The target, a plasmid stabilization protein from Bdellovibrionales (possibly one domain of it): MALYEIEEADQFLKDVEEAAVWILITNLEQSESLANKKVNDLKTDLDSLRERLRSYPESGEAGEVPGLRRFPIYEGRYSAKWIVIHSARLVTLVALSDSKYPRQLRQFHIDDDE

The starting antibody Fv: VH: QVQLTESGPGLVAPSQSLSITCTVSGFSLTDKAVHWVRQPPGKGLEWLVVIRLDGDTDYNSALKSRLSISKDNSKSQVFLKMNSLQTDDTAMYYCARAVSMDYWGQGTTLTVSS VL: DIELTQSPATLSVTPGDSVSLSCRASQSVNRLLHWYQQKSHESPRLLIKYATRLVSGIPSRFSGSGSGTDFTLSINSVETEDFGMYFCQQSESPPYTFGGGTKLEIK

Computed backbone of the complex, before any changes:
């Protein structure tokens, strides 16, 4: 079974940073230790997703456009989205959408992360 | 910081074998492919071979009978061997990572001369 | 093998000019086409990946366009540090060939 290389588009990296910051801020008032644990839980879920996508790039559900895949992480709070390029054995993680505050999608290009 | 560094013999006689090593840091060889590319003095770039994260390989068919690639994931090293060297194998040899070759080493010069 | 043909071979310009460099593939490479800059005595530097995606840290005056067989690297208002060689490279099918290059030089 061929393994797929994982690469992360700039929008995905920005989305992860924003999610981590939100999780940190919203839990700091309770305790710094809890906030750090919850950020680490997101990181662990993302690592598990990367591991699965290396072997099972077509896992998850079909997304809103042809070729887009999606899968819920962090107990469903976020939806990770990616595309698969079989000729290059490549998975591009393109977005991490917040299920509670979804980004409005007026125009969407899978190969661009604008 | 992602870094790739090539090391090799510098000068070899015709008919001998080349062995060069790419040592990587800042990423794991289980996550990204590594390519070898050469450039003769004053000329363009010639792709030679890839070793992928799972150990799968593809060779430039024109050179396949003389090339072999391997790696040691635990040492973060990729090894290129080329047999039956001739003077037209004189070139700068680079290693580069990932499908898009986003990071390159500084290169190592091979001179094949009697 | 997929042949990549770059044109022109040499492009002489004055700083401040805008230029376009062409790469044509002998068969479709979809969007698996990348652009590199190489200055004298340096390693290649990735500028644009997957035809249109600007690499982090590369100035916004660089842009890429195209898909299939015809690709363009554009430099808006060339600066003195932009002079050097430019190569395209495809990752659709092994061997992952490079184009012959375009030399961008001062007029």
């Amino acid at each position: 079974m061929a393994l797929y290389e994982i690469e992360e588009a700039d929008q995905f990296l920005k989305d992860v940073e924003e999610a981590a910051v939100w999780i940190l801020i919203t839990n700091l008032e309770q305790s710094e230790s809890l906030a750090n644990k919850k950020v680490n839980d997101l990181k662990t879920d993302l690592d598990s997703l990367r591991e699965r996508l290396r072997s099972y790039p077509e896992s998850g559900e079909a997304g809103e456009v042809p070729g887009l895949r999606r899968f819920p992480i962090y107990e469903g709070r976020y939806s990770a989205k990616w595309i698969v390029i079989h000729s290059a054995r490549l998975v591009t993680l393109v977005a991490l959408s917040d299920s509670k505050y979804p980004r409005q999608l007026r125009q969407f290009h899978i190969d661009d992360d604008e | 910081q992602v870094q790739l560094t090539e090391s090799g013999p510098g000068l070899v006689a015709p008919s001998q074998s080349l062995s060069i090593t790419c040592t990587v840091s800042g990423f794991s060889l289980t996550d990204k492919a590594v390519h070898w590319v050469r450039q003769p003095p004053g000329k363009g770039l010639e792709w030679l071979v890839v070793i992928r994260l799972d150990g799968d390989t593809d060779y430039n068919s024109a050179l396949k009978s003389r090339l072999s690639i391997s790696k040691d994931n635990s040492k973060s090293q990729v090894f290129l061997k080329m047999n039956s060297l001739q003077t037209d194998d004189t070139a700068m040899y680079y290693c580069a990572r990932a499908v898009s070759m986003d990071y390159w080493g500084q290169g190592t010069t091979l001179t094949v001369s009697s | 093998d997929i042949e990549l043909t770059q044109s022109p071979a040499t492009l002489s310009v004055t700083p401040g000019d805008s230029v376009s460099l062409s790469c044509r593939a002998s068969q479709s490479v979809n969007r698996l086409l990348h652009w590199y800059q190489q200055k004298s005595h340096e390693s290649p530097r990735l500028l644009i990946k997957y035809a249109t995606r600007l690499v982090s840290g590369i100035p916004s005056r660089f842009s890429g366009s195209g898909s299939g067989t015809d690709f363009t690297l554009s430099i808006n208002s060339v600066e003195t540090e932009d002079f050097g060689m430019y190569f395209c490279q495809q990752s659709e099918s092994p061997p992952y060939t490079f184009g012959g290059g375009t030399k961008l030089e001062i007029k």

The site centered on the target's N-terminal residues L3 to E7 and a second stretch from I85 to L90, with R54 contributed by a helix. VH lay along L3 to I6 and reached R54 and R89, while VL met E7, I85, S87, A88 and L90. Residues are numbered sequentially along each chain, and those not marked VH or VL belong to the target. All structures and binding effects here were computed, and none was measured.

## Candidate 1: VH D31N

VH D31N was predicted to bind more tightly than the starting design and became the incumbent, the best design so far. The CDR-H1 aspartate had formed a salt bridge with target R54, and asparagine hydrogen-bonded to the same arginine. A neutral amide costs less to strip of water, which may have offset the lost charge pairing.

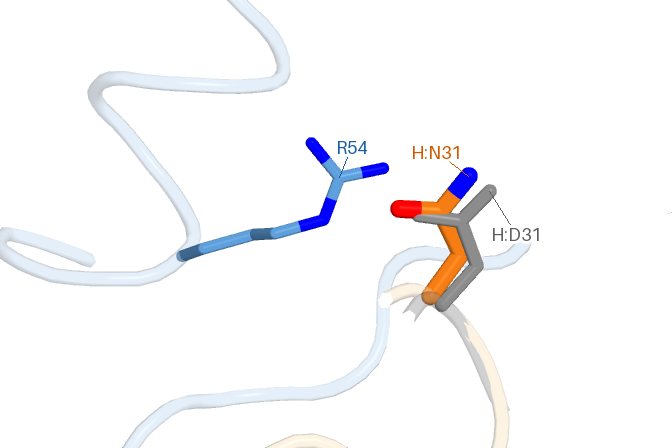
VH D31N beside target R54, with the old side chain in gray, the new one in orange and the target in blue. Each close-up shows one of several predicted models, with close polar atoms joined by dashes; only those that persist from model to model count as bonds in the text.

## Candidate 2: VH R52Y

VH R52Y was predicted to destabilize the complex severely and was discarded. In CDR-H2, arginine had rested against target R89 despite their shared positive charge, an arrangement that flat guanidinium groups can tolerate. Tyrosine removed the like-charge pairing, but the variant had no reliable pose from which to read new contacts.

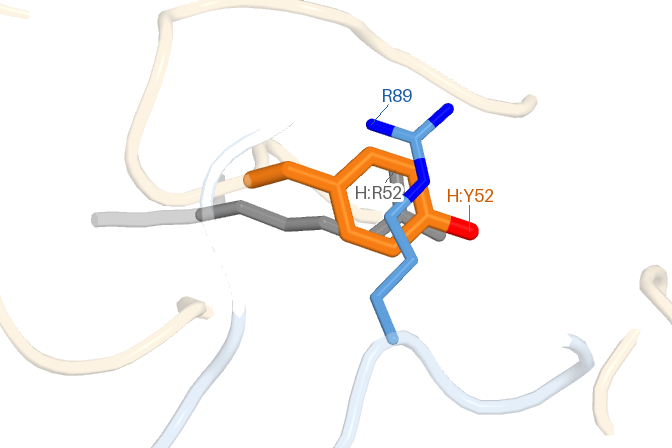
VH R52Y near target R89.

## Candidate 3: VL Y96M

VL Y96M stabilized the modelled complex and joined VH D31N in the incumbent. Neither tyrosine nor methionine at this CDR-L3 position touched the target consistently, so the contacts did not explain the gain.

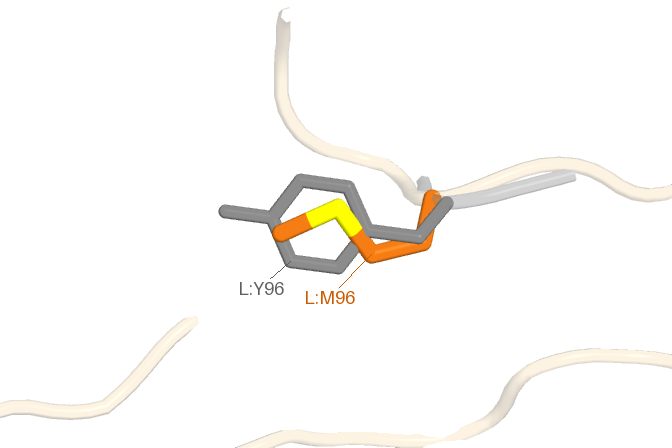
VL Y96M, with no target residue close enough to be drawn.

## Candidate 4: VL S91F

Predicted binding weakened with VL S91F, and the incumbent stayed. The CDR-L3 serine had only grazed target A88, whereas phenylalanine packed against it. However, VL Y50 left L90 to pack and hydrogen-bond with E7, and VL R53 lost its salt bridge to E7 and its contact with A9. The ring's local gain apparently came at the expense of CDR-L2.

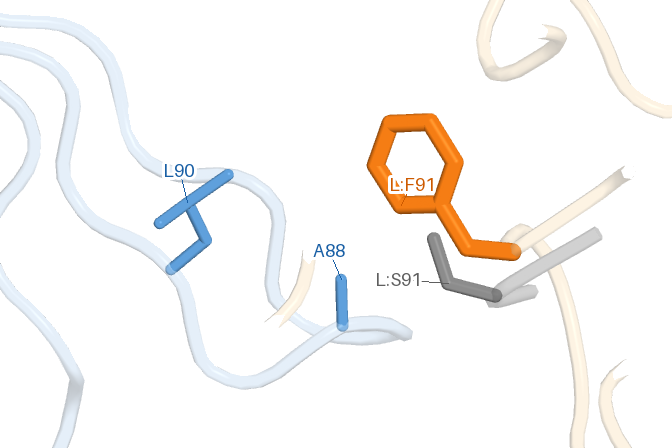
VL S91F with target A88 and L90.

## Candidate 5: VL T52D

VL T52D left predicted binding about the same and was not kept. The CDR-L2 threonine had packed against and hydrogen-bonded to D111 in the target's acidic tail, while aspartate merely brushed H109. The contact with D111 therefore seemed to contribute little.

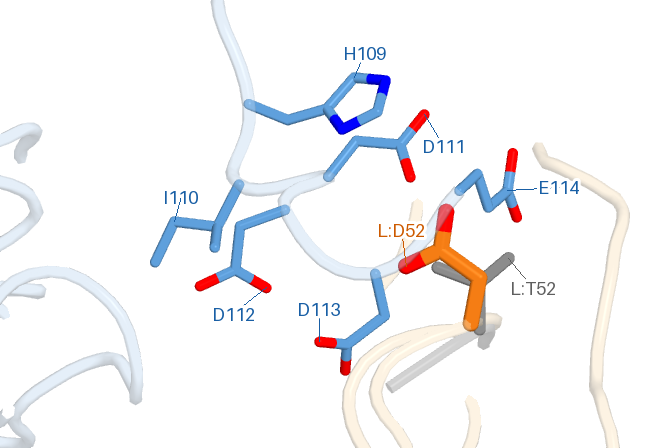
VL T52D beside target residues H109 to E114.

## Candidate 6: VL E92S

With VL E92S, the Fv was predicted to bind far more weakly. Glutamate in CDR-L3 had hydrogen-bonded to target S87, which serine hardly reached. New packing between VL N30 and target E114 did not compensate. Serine was probably too short to replace glutamate, which was retained.

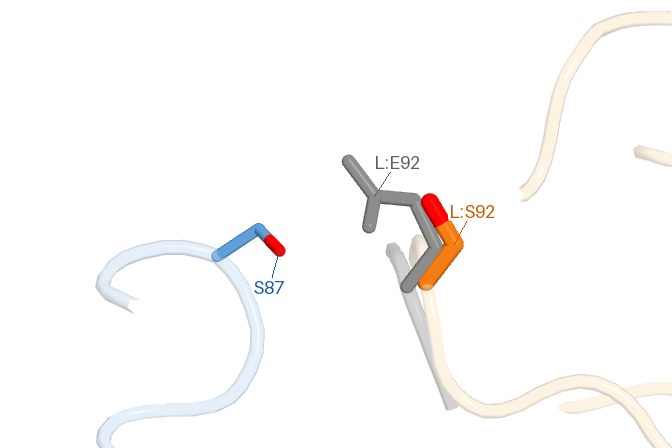
VL E92S near target S87.

## Candidate 7: VH V99I

VH V99I was predicted to destabilize the complex, so valine stayed. This CDR-H3 residue had hydrogen-bonded through its backbone to target E5 and packed on L90. Isoleucine preserved both interactions and also packed on E5 and A88. The extra contact brought no benefit, perhaps because the space was already snug.

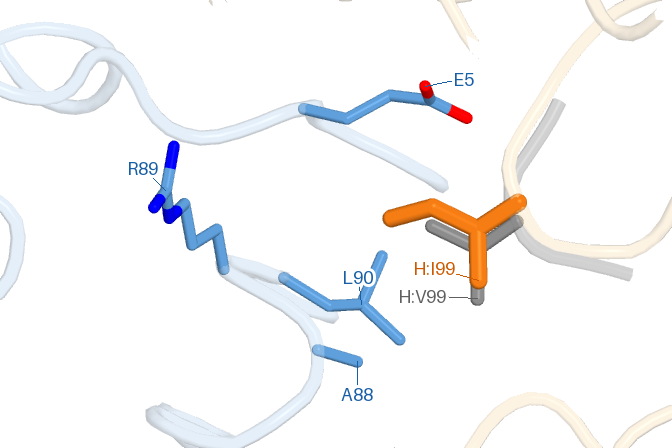
VH V99I among target E5, A88, R89 and L90.

## Candidate 8: VH D54G

A large predicted loss of binding ruled out VH D54G. The CDR-H2 aspartate had packed on target L3 and hydrogen-bonded to its backbone. Glycine has no side chain to do either and may also have loosened the loop. The variant could not be placed on the target with confidence.

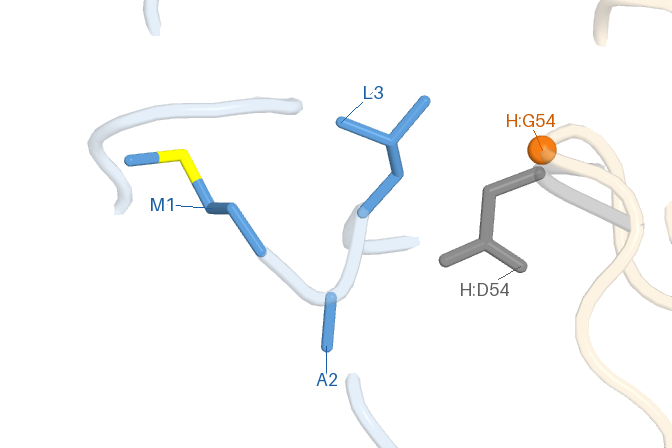
VH D54G laid onto the incumbent's pose, near target M1, A2 and L3.

## Candidate 9: VH R52E

VH R52E was predicted to bind much more weakly and was set aside. On charge alone, glutamate should have suited target R89 better than arginine did, yet no dependable pose emerged. Together with the tyrosine result, this suggested that arginine's shape and packing mattered more than the repulsion.

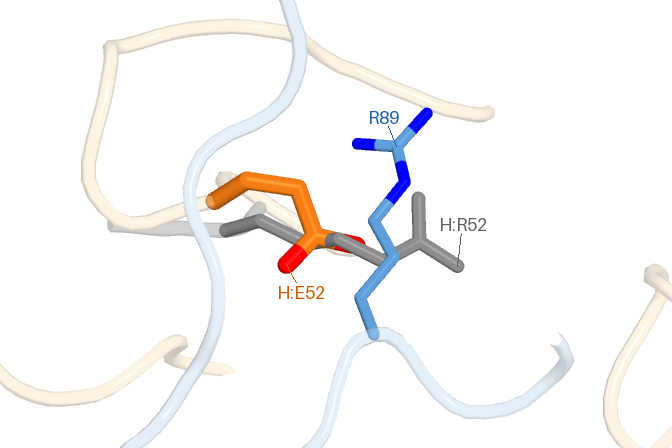
VH R52E near target R89.

## Candidate 10: VH D54N

VH D54N sharply destabilized the predicted complex and was rejected. Asparagine is nearly the size of aspartate, but the pose became uncertain, as it had with glycine. The bond to the target L3 backbone may have depended on a carboxylate, a stronger hydrogen-bond acceptor than an amide.

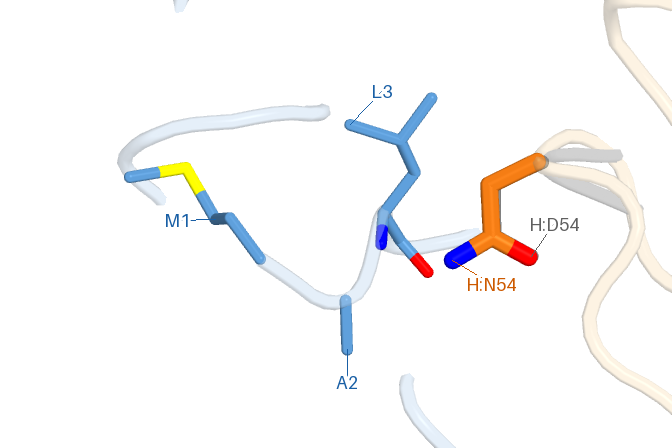
VH D54N laid onto the incumbent's pose, beside target M1, A2 and L3.

## Candidate 11: VL T52Y

VL T52Y made no clear difference to predicted stability, and threonine remained. Its hydrogen bond and packing with target D111 gave way to a glancing touch from tyrosine. As with aspartate, the result suggested that little depended on this contact with the tail.

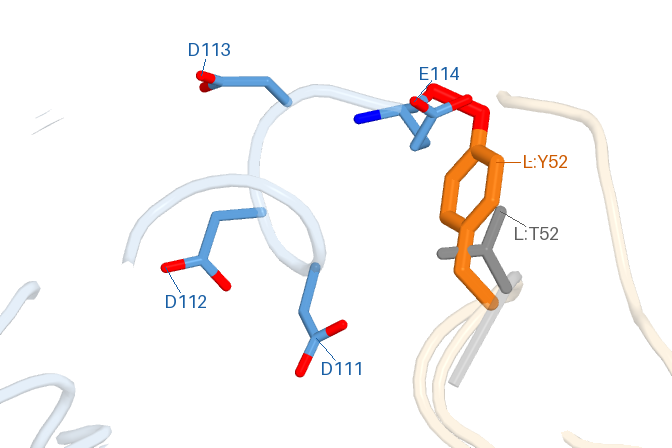
VL T52Y beside target residues D111 to E114.

## Candidate 12: VH A33N

VH A33N was predicted to stabilize the complex and was carried forward with VH D31N + VL Y96M. Both alanine and asparagine hydrogen-bonded to target E5 through the CDR-H1 backbone. Elsewhere, VL Y50 gained packing on E7. A subtle adjustment of the fit was possible, but no new contact from the asparagine itself explained the improvement.

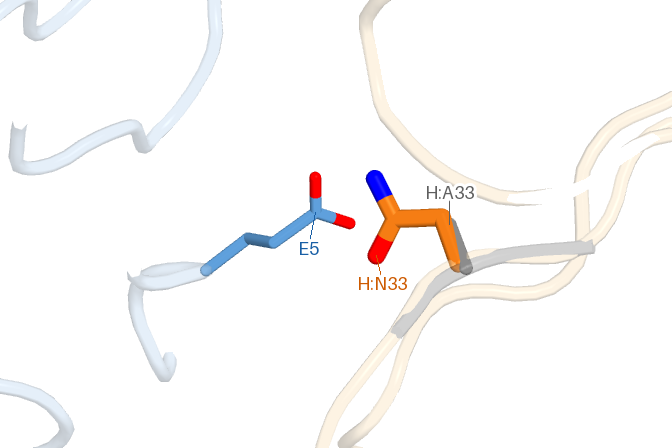
VH A33N next to target E5.

## Candidate 13: VL E92Y

VL E92Y was predicted to bind more weakly than the incumbent and was dropped. Glutamate's hydrogen bond to target S87 was replaced by one from the VL backbone, and the ring packed on I85 and S87. Meanwhile, the framework residue VL K49 lost its salt bridge to E7. Tyrosine seemed to replace part of what glutamate supplied, but at a cost elsewhere.

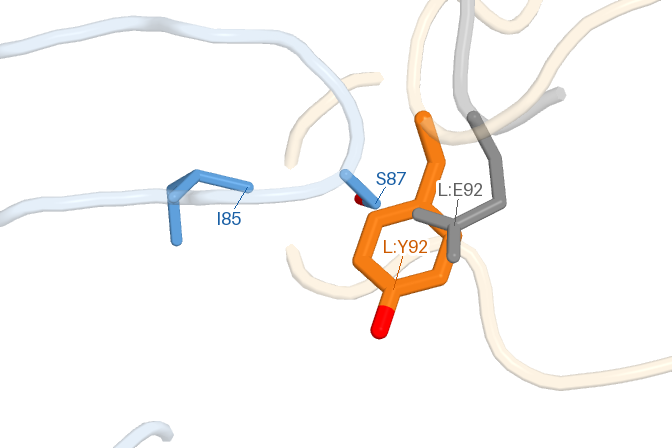
VL E92Y with target I85 and S87.

## Candidate 14: VH D54F

Modelled binding fell steeply with VH D54F, which was also discarded. Phenylalanine's side chain could not reproduce aspartate's hydrogen bond to the target L3 backbone, and no trustworthy pose was found. A small, an amide and an aromatic replacement had now all fared badly, pointing to a need for the carboxylate.

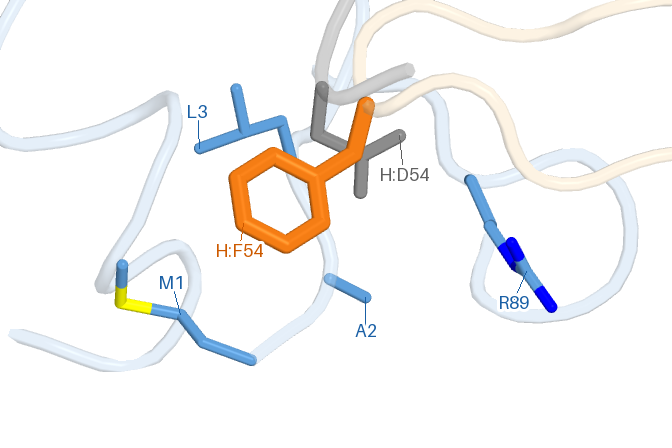
VH D54F near target M1, A2, L3 and R89.

## Candidate 15: VH N33Y

VH N33Y was predicted to destabilize the complex greatly, so asparagine was kept. Tyrosine preserved the backbone hydrogen bond to target E5, packed on that residue and hydrogen-bonded to the backbone of A88 and R89. These added contacts did not explain the loss, though a position that accommodated alanine and asparagine may have been strained by a ring.

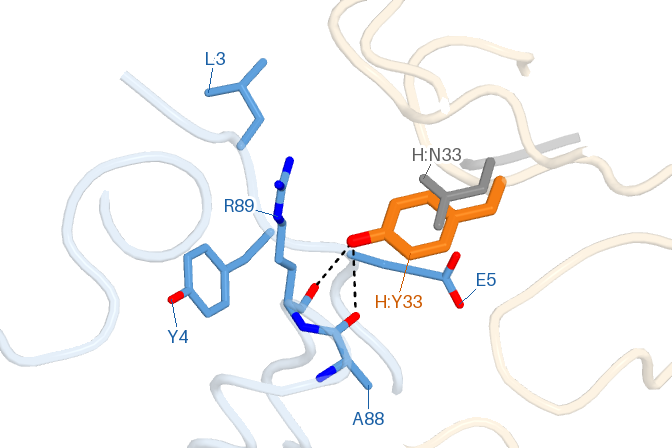
VH N33Y among target L3, Y4, E5, A88 and R89.

## Candidate 16: VH A98R

Far weaker binding was predicted for VH A98R, and the incumbent stood. The CDR-H3 alanine had scarcely touched target E5, and arginine packed on it without forming a salt bridge. VH N33 gained packing and a hydrogen bond with E5, and VL L32 packed on A88. However, VH K32 and VH L53 lost their packing on E5, and VH K32 lost its bond to the I6 backbone. The long side chain probably disrupted the fit along this strand.

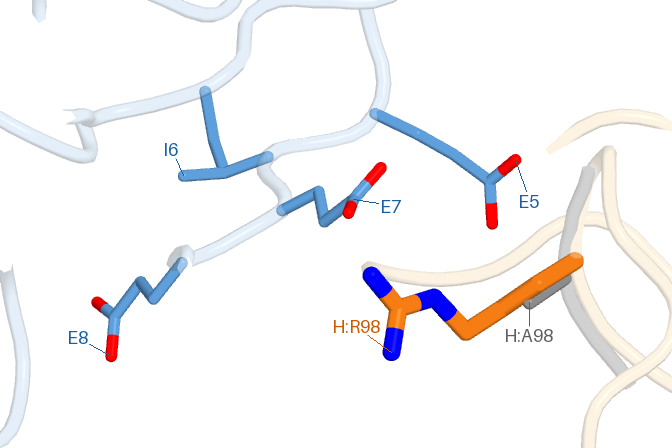
VH A98R beside target residues E5 to E8.

## Candidate 17: VL S91M

VL S91M destabilized the computed complex and was not adopted. Like serine, methionine made only marginal contact with target A88. VL L32 gained packing on A88 and VL Y50 hydrogen-bonded to E7, but VL R53 lost contact with A9. Phenylalanine had caused the same changes at VL Y50 and A9, suggesting that bulk here disturbed CDR-L2.

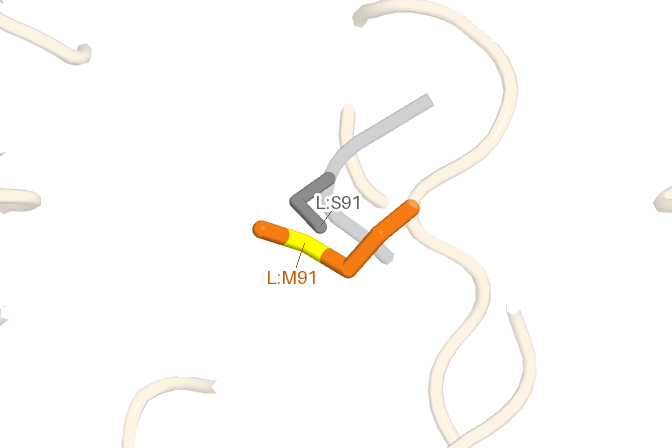
VL S91M, with no target residue near enough to be shown.

## Candidate 18: VH A98N

VH A98N was predicted to bind far more weakly, leaving the incumbent unchanged. Asparagine, like alanine, only skimmed target E5. VH N33 again gained packing and a hydrogen bond with E5, while VH K32 stopped packing on E5 and VH V99 stopped packing on E5 and L90. Even a modest enlargement appeared to unsettle the neighbors.

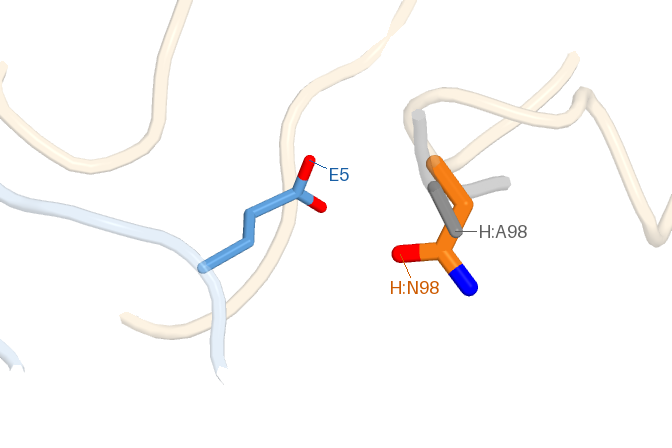
VH A98N near target E5.

## The resulting design

The best design combined VH D31N + VH A33N + VL Y96M. It had a confidently modelled interface and was predicted to bind much more tightly than the starting Fv.

Its sequence: VH: QVQLTESGPGLVAPSQSLSITCTVSGFSLTNKNVHWVRQPPGKGLEWLVVIRLDGDTDYNSALKSRLSISKDNSKSQVFLKMNSLQTDDTAMYYCARAVSMDYWGQGTTLTVSS VL: DIELTQSPATLSVTPGDSVSLSCRASQSVNRLLHWYQQKSHESPRLLIKYATRLVSGIPSRFSGSGSGTDFTLSINSVETEDFGMYFCQQSESPPMTFGGGTKLEIK

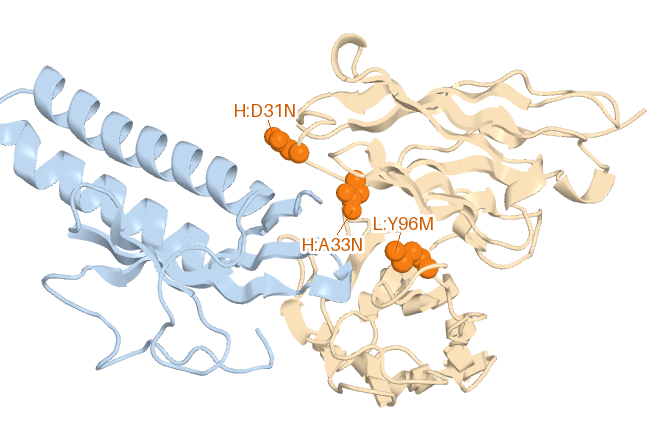
The whole final complex, with the target in pale blue, the Fv in pale orange and the side chains that differ from the start as orange spheres.

The predictions favored a binder that fitted closely along target L3 to I6. That meant aspartate at VH 54 for the L3 backbone, with VH K32 and VH L53 packing around E5 and the backbones of VH 33 and VH 99 hydrogen-bonding to it. They also favored arginine at VH 52 against R89, glutamate at VL 92 for S87, asparagine at VH 31 and VH 33, and methionine at VL 96. Salt bridges from VH D56 to R89, and from VL K49 and VL R53 to E7, completed the modelled interface, although those residues were never mutated.

The changes to avoid were replacing VH R52, VH D54 or VL E92, enlarging VH A98, VH V99 or VL S91, and placing tyrosine at VH 33. VL 52, facing the tail, tolerated both replacements tried. Overall, the predictions favored compact side chains at the center of this site over bulkier ones, even when the bulk added contacts.